# Nanobody substitutions against a plasmid stabilization protein

The target is the plasmid stabilization system protein from Cytophagales.

Target sequence: MQYHFEVKEEAADEISDAFTWYEGQKEGLGVEFVNLLEGYFNRITENPLLYPIGSGEERVAVLKRFPYKVVYGIEKETIVVYAVFHTSRNPEDLER

Starting nanobody, numbered sequentially rather than by an antibody scheme: EVQLVESGGGLVQAGGSLRLSCVASGIISSRSIMAWYRQPPGNERDWVATINYKGIVYADSVKGRFTVSRDNAKNTLYLQMNSLEPEDTATYYCWDFFKLIWGQGTLVTVSS

Co-folded model of the target and the binder:
């Protein structure tokens, strides 16, 4: 089954800002981050149900090596990445 | 659906220059992360450079010789290659991270 792939603007902003931030920490680290994240996106497009449901019908993939999560869902024939955010900013962590 | 088409490859003598273009067939986000990769004959694809809206990162092997630029009005990513060496011989690919798409590639051959 072939799915279209879309990244919402908020998620795209977070990814692009994370890339910039990691490159500011160490040259090449942002590239490593994007390469790892691409692997997750490719696995999601090959099997959208691979990662567990986190809330409602949204699914959550937790990145290795980087403290980020990917929140995505399936809208008809499109996989939609809703958010990519830092693990320490998990909504559950912020509800205090 | 967005497609990426590279062009501008060809045969060039060592020390020469080429400019590659990557034209996108659809709208590219201003926040996009795009990259150039290359695949030398018989080898795996190597990273060349990555660009987002704030900056550009180059592989050590091309720093000072290659320059990436973007023309958002034309949906085009460029790779200016100067001081070419035979080791730069490869098929060069454009990549858009958010769309998860690669171009078909354009061959650059650098003769000694």
């Amino acid at each position: 089954m072939q799915y279209h792939f879309e990244v919402k603007e908020e998620a795209a902003d977070e990814i692009s800002d994370a890339f910039t931030w990691y490159e500011g920490q160490k040259e090449g680290l942002g590239v490593e981050f994007v390469n790892l994240l691409e692997g997750y996106f490719n696995r999601i497009t090959e099997n959208p149900l691979l990662y567990p449901i986190g809330s409602g019908e949204e699914r959550v993939a937790v990145l290795k090596r980087f403290p980020y999560k990917v929140v995505y869902g399936i809208e008809k024939e499109t996989i939609v990445v809703y958010a990519v955010f830092h693990t320490s900013r998990n909504p559950e962590d912020l509800e205090r | 659906e967005v497609q990426l088409v590279e062009s501008g490859g060809g045969l060039v003598q060592a020390g020469g220059s080429l400019r590659l273009s990557c034209v996108a067939s659809g709208i590219i986000s201003s926040r996009s992360i795009m990259a150039w990769y290359r695949q030398p004959p018989g080898n795996e694809r190597d990273w060349v450079a990555t660009i987002n809206y704030k900056g550009i990162v180059y592989a050590d092997s091309v720093k000072g010789r290659f320059t990436v630029s973007r023309d958002n009005a034309k949906n085009t990513l460029y790779l200016q290659m100067n001081s070419l060496e035979p080791e730069d011989t490869a098929t060069y690919y454009c990549w858009d991270f958010f769309k998860l798409i690669w171009g078909q590639g354009t061959l650059v051959t650098v003769s000694s």

All structures and binding outcomes here are computed predictions, with no experiment behind them.

## Trial 1

Q: In the binder's CDR3, F97 rests against target I15, V34, L37, E38 and F41. What does F97L do?

A: Predicted binding is stronger, and this variant becomes the parent sequence, the basis for further substitutions. L97 keeps target V34, E38 and F41. Leucine may fit this helix face more comfortably, though the contacts alone do not explain the gain.

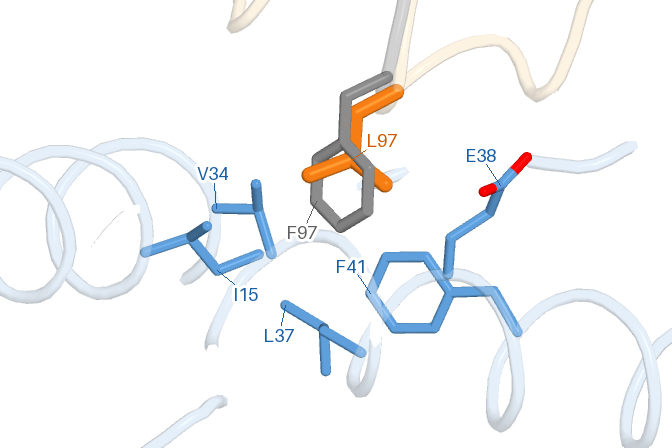
F97L, with the old side chain in gray, the new in orange, and target I15, V34, L37, E38 and F41 in blue. Throughout, dashed lines are the polar contacts of just the one model drawn; the discussion ignores those that don't recur across predictions.

## Trial 2

Q: Binder R31 (CDR1) forms salt bridges with target D13 and D17. In CDR2, T50 meets target F19, and Y53 meets S16 and D17. F98 (CDR3) covers target V7, A12 and I15. How does R31Y+T50R+Y53G+F98L fare?

A: The calculation strongly disfavors it, so the parent sequence stays. No reliable binding arrangement emerges, leaving the cause unresolved.

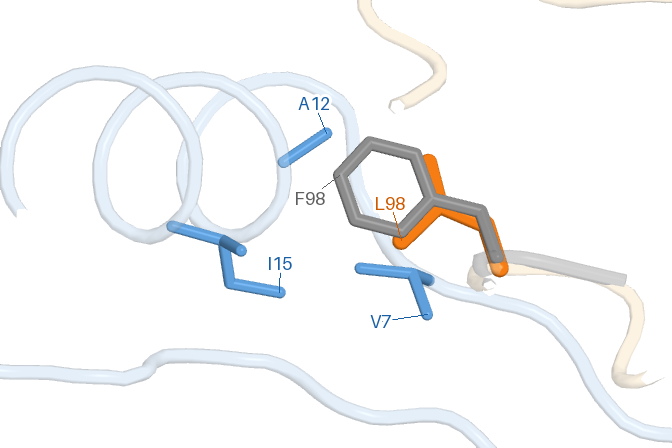
F98L beside target V7, A12 and I15.

## Trial 3

Q: Binder Y53 touches target S16 and hydrogen-bonds to D17, while binder F98 lies on V7, A12 and I15. What follows from Y53A+F98W?

A: Predicted binding is much weaker, and the pair is dropped. A53 makes no lasting contact, and W98 trades target V7 for S16. Losing the tyrosine's hydrogen bond or fitting a larger ring into the nonpolar patch could each be costly.

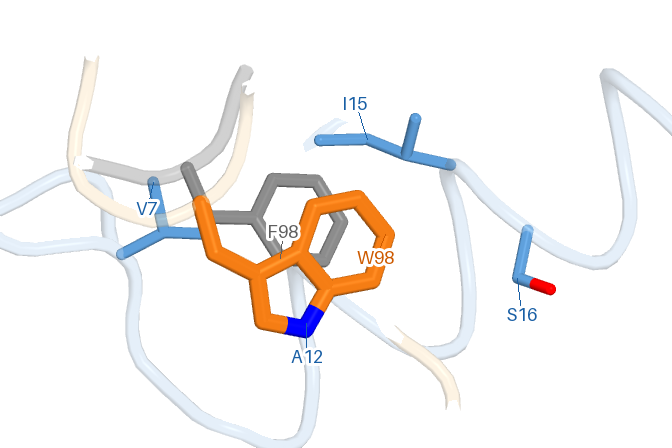
F98W with target V7, A12, I15 and S16.

## Trial 4

Q: Binder I33 (CDR1) contacts target I15, F19 and V34, and binder T50 also meets F19. In CDR3, W95 hydrogen-bonds to target E38, and L97 touches V34, E38 and F41. What about I33L+T50S+W95Y+L97V?

A: The set is heavily disfavored by the calculation and discarded. S50 and Y95 keep their partners, but L33 and V97 reach only target V34. Even conservative substitutions seem able to thin the hydrophobic packing.

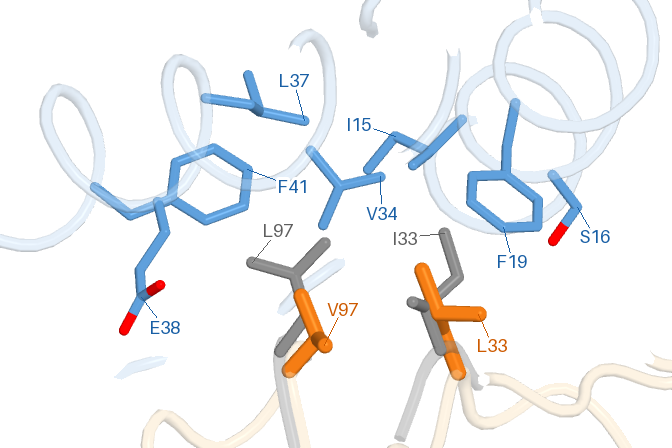
L97V and I33L near target I15, F19, V34, E38 and F41.

## Trial 5

Q: Binder L100 (CDR3) sits against target F5 and F41. How does L100F compare?

A: Predicted binding falls sharply, so leucine stays. F100 adds target E38 and N42, but binder W95 loses its hydrogen bond to E38, and binder L97 leaves V34 and E38. The larger ring probably crowds its neighbors out of useful contacts.

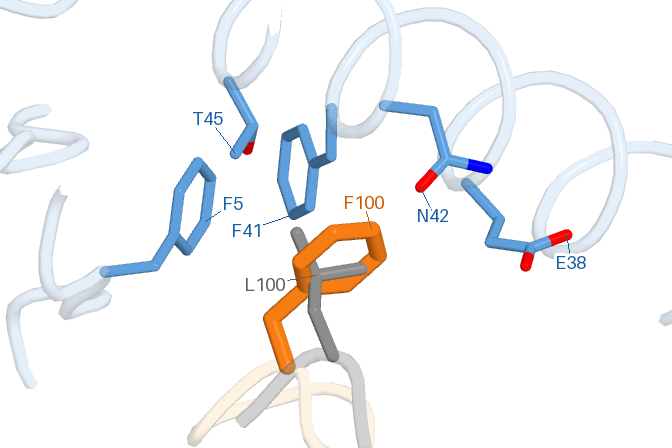
L100F among target F5, E38, F41, N42 and T45.

## Trial 6

Q: Binder I33 touches target I15, F19 and V34, while G55 (CDR2) has no regular partner. What is the effect of I33F+G55S?

A: The calculation favors the pair, and both enter the parent sequence. F33 adds target S16, and S55 grazes T20. Binder K54 gains a salt bridge to target D17, although binder N52 loses its hydrogen bonding to S16. Fuller packing by the ring may help, but neither substitution is tested alone.

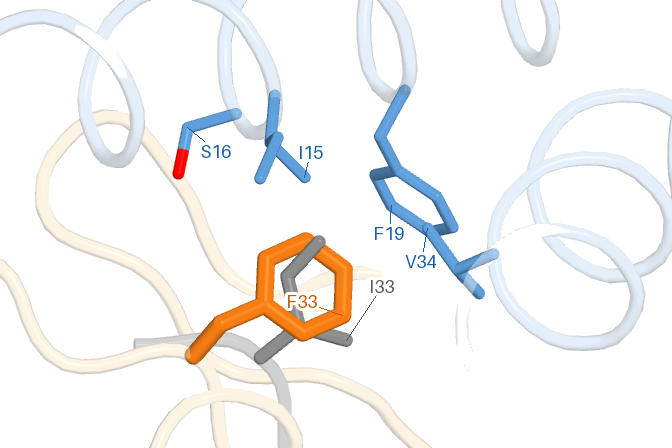
I33F against target I15, S16, F19 and V34.

## Trial 7

Q: Binder R31 touches target E9 and pairs with D13. In CDR2, Y53 meets target D13, S16 and D17, K54 pairs with D17, and I56 lacks a stable contact. What does R31Y+Y53R+K54R+I56L do?

A: Binding is predicted to strengthen, and all four are carried forward. R53 forms salt bridges with target E9 and D13, and R54 with D13 and D17. Y31 lies against target E9 and A12, L56 stays unengaged, and binder S55 now hydrogen-bonds to target T20. The arginines plausibly suit this acidic helix face, though individual contributions are unknown.

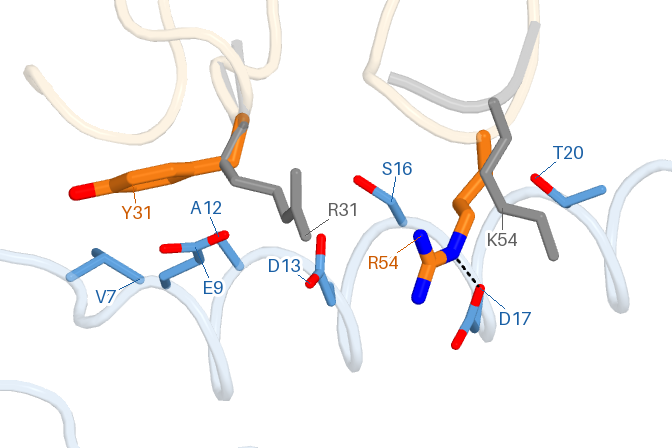
R31Y and K54R facing target E9, A12, D13, S16 and D17.

## Trial 8

Q: Binder Y31 meets target E9 and A12, and F33 spans target I15, S16, F19 and V34. Binder R54 pairs with target D13 and D17, and S55 bonds to T20. How does Y31R+F33V+R54L+S55H fare?

A: Predicted binding is far weaker, and none is kept. R31 pairs with target E9 and D13, and H55 touches F19, T20 and E23, but V33 retains only V34 and L54 reaches only T20. The new contacts apparently cannot replace the lost ring packing and CDR2 salt bridges.

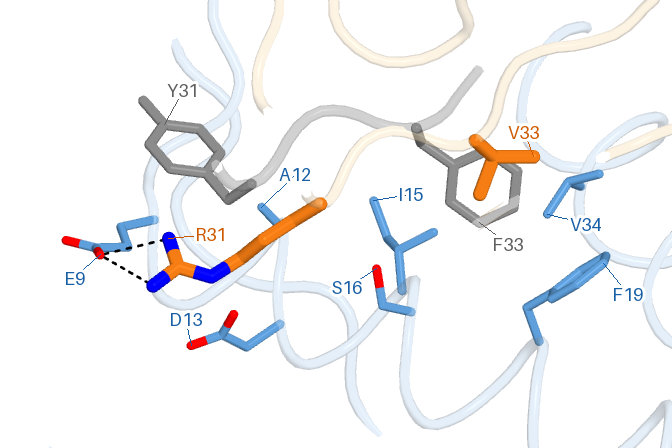
Y31R and F33V with target E9, D13, I15, F19 and V34.

## Trial 9

Q: Binder Y31 and R53 engage the target's E9 to D13 stretch, binder L97 meets V34, E38 and F41, and binder L100 meets F5 and F41. What comes of Y31L+R53D+L97S+L100W?

A: The calculation greatly prefers the parent sequence. The binder shifts, with W100 taking over the patch that L97 held. L31 and S97 only brush the target, and D53 finds no partner. Acid near acid and a polar residue in a hydrophobic site are both likely penalties.

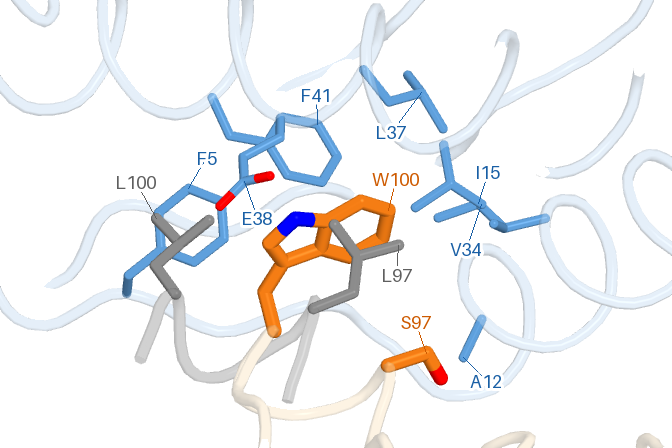
L100W and L97S near target F5, V34, L37, E38 and F41.

## Trial 10

Q: Neither S30 (CDR1) nor L56 (CDR2) of the binder consistently touches the target. What does S30D+L56I do?

A: Predicted binding is essentially unchanged, and the parent sequence is retained. Neither new residue engages the target, which probably explains the tolerance. Binder R53 loses its salt bridge to target E9, suggesting that this link is dispensable.

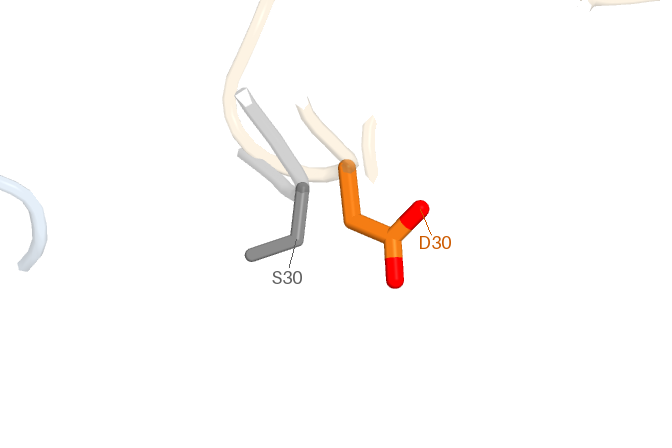
S30D, with no target residue near enough to draw.

## Trial 11

Q: Binder F98 covers target V7, A12 and I15, and binder L100 touches F5 and F41. What happens with F98W+L100E?

A: The pair is strongly disfavored by the calculation and set aside. There is no dependable model of the complex to inspect, but extra bulk at 98 and a charge beside the target's phenylalanines are possible causes.

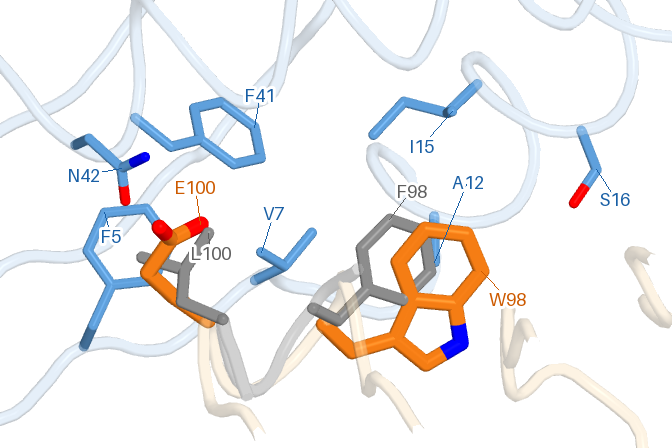
F98W and L100E with target F5, V7, A12, I15 and F41.

## Trial 12

Q: Binder Y31 rests on target E9 and A12, and binder L97 on V34, E38 and F41. How does Y31E+L97V compare?

A: Much weaker predicted binding leaves the parent sequence in place. E31 brings negative charge close to target E9 and D13, while V97 again reaches only V34. Repulsion and shorter reach may both contribute.

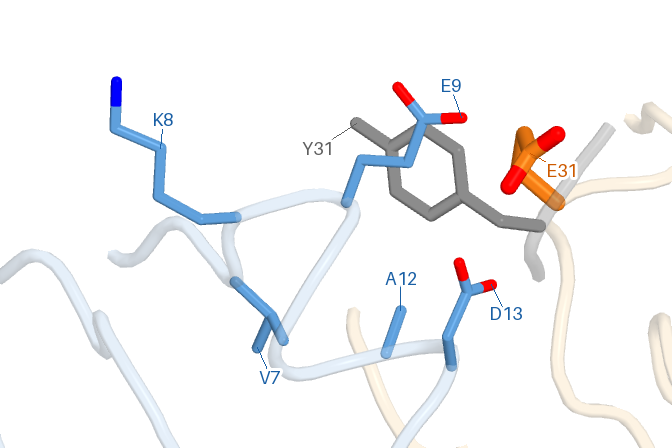
Y31E beside target V7, K8, E9, A12 and D13.

## Trial 13

Q: Binder R53 pairs with target E9 and D13, and binder F98 contacts V7, A12 and I15. What results from R53E+F98K?

A: Computed binding weakens greatly, and neither is adopted. E53 sits near the like-charged target D13, and K98 loses I15. The likely costs are attraction turned into repulsion and a charge placed on a nonpolar patch.

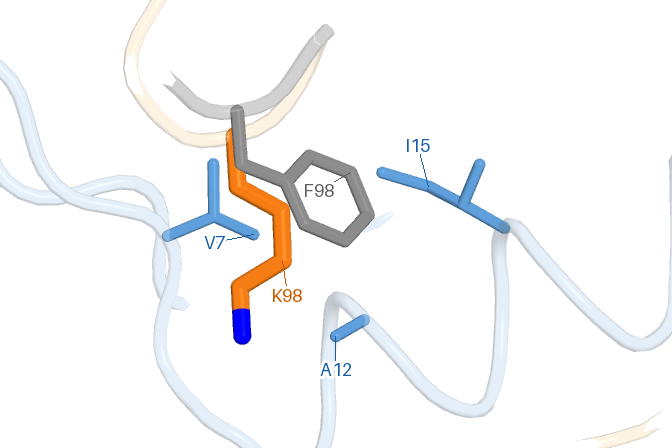
F98K against target V7, A12 and I15.

## Trial 14

Q: Binder F33 touches target I15, S16, F19 and V34, while binder R54 engages D13, S16 and D17. What about F33Y+R54V?

A: Predicted binding is weaker, so the parent sequence stands. Y33 keeps all but target S16, whereas V54 keeps only S16. With ring packing largely preserved, the missing salt bridges are a plausible cause, although the added hydroxyl may also matter.

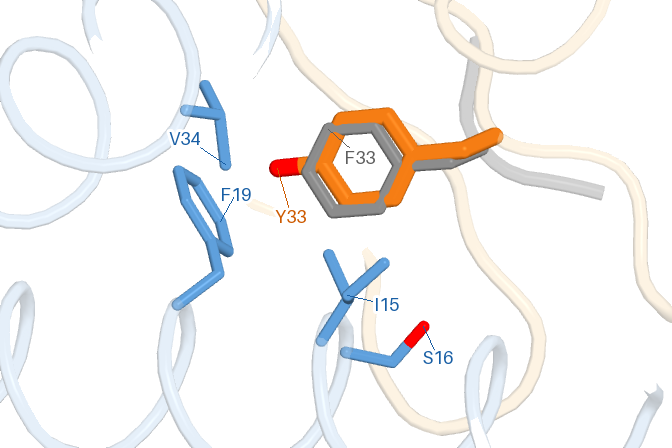
F33Y with target I15, S16, F19 and V34.

## Trial 15

Q: Binder F33 lies across target I15, S16, F19 and V34, and binder L100 meets F5 and F41. What does F33M+L100V do?

A: The calculation disfavors it by a wide margin, and it is dropped. Both new residues keep the old partners, and V100 adds target N42, so the contacts explain little. A flexible methionine or shorter valine may touch the same surface less snugly.

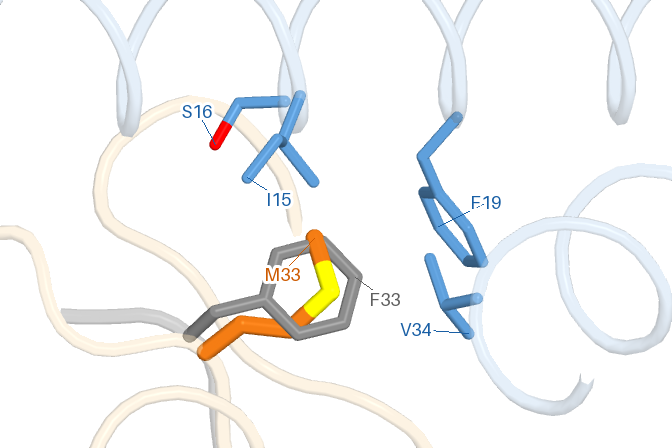
F33M near target I15, S16, F19 and V34.

## Trial 16

Q: Binder Y31 touches target E9 and A12, and R54 pairs with target D13 and D17. Binder S55 hydrogen-bonds to target T20, and F98 covers target V7, A12 and I15. How does Y31V+R54M+S55T+F98R fare?

A: Predicted binding drops steeply, and the set is not kept. V31 retains only target E9, M54 forms no salt bridges, and T55 touches T20 without hydrogen bonding. R98 bonds to the backbone of target V7 but leaves I15. That bond seems too little to offset the losses.

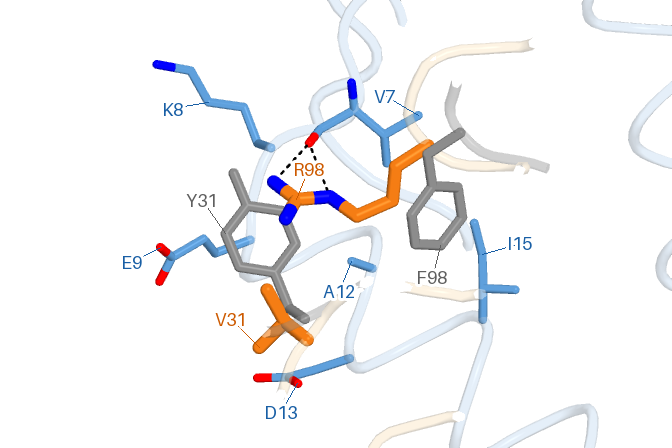
F98R and Y31V beside target V7, E9, A12 and I15.

## Trial 17

Q: Binder R53 and R54 together form salt bridges with target E9, D13 and D17. What follows from R53G+R54S?

A: Binding is predicted to be far weaker, and the parent sequence remains. Neither small residue holds a contact, and binder S55 loses target T20. The arginines appear to anchor CDR2, though glycine may also loosen the loop.

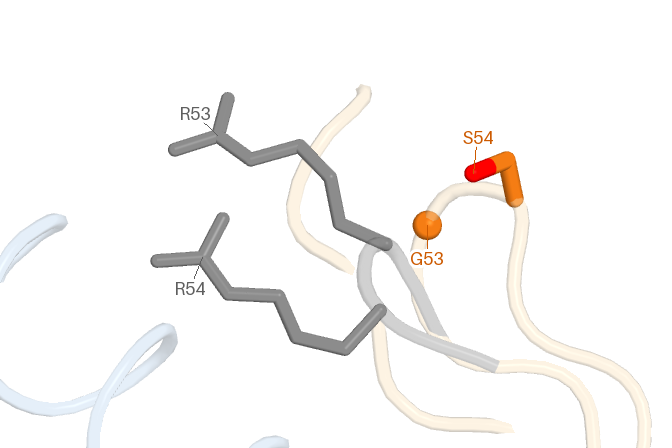
R54S and R53G, with the old binder overlaid on the new pose and no target residue near enough to draw.

## What this target wants from a binder

The best design comes from trial 7 and carries R31Y+I33F+Y53R+K54R+G55S+I56L+F97L. Its predicted binding is far stronger than that of the starting nanobody, and its interface is modelled with confidence.

Final sequence: EVQLVESGGGLVQAGGSLRLSCVASGIISSYSFMAWYRQPPGNERDWVATINRRSLVYADSVKGRFTVSRDNAKNTLYLQMNSLEPEDTATYYCWDLFKLIWGQGTLVTVSS

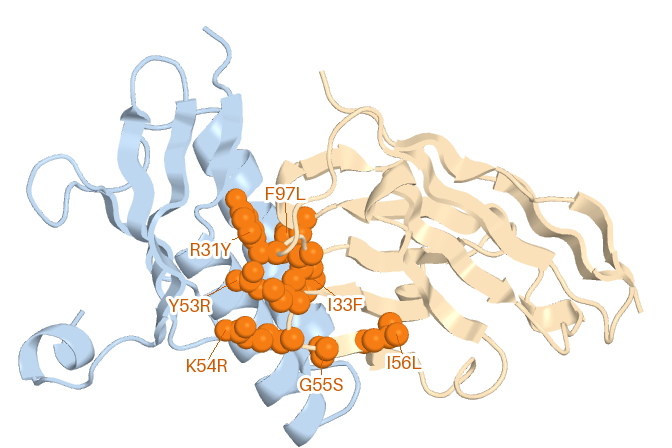
The final complex, with the target pale blue, the binder pale orange, and side chains that differ from the start as orange spheres.

The predictions favor positive charge facing target E9, D13 and D17, supplied by arginines at binder positions 53 and 54. Beside them, binder Y31 rests on the same helix and S55 hydrogen-bonds to target T20.

They also favor hydrophobic side chains of particular sizes: phenylalanine at 33 against target I15, F19 and V34, phenylalanine at 98 over V7, A12 and I15, and leucines at 97 and 100 around F41. Binder W95 retains its hydrogen bond to target E38. The leucines have the cleanest evidence, since each outperforms phenylalanine in a single substitution. The other preferences are inferred from combinations.

The calculation disfavors designs with acids at binder 31 or 53, uncharged residues at 54, smaller side chains at 33, valine or serine at 97, or added charge or bulk at 98 and 100. Touching more of the target does not by itself improve predicted binding.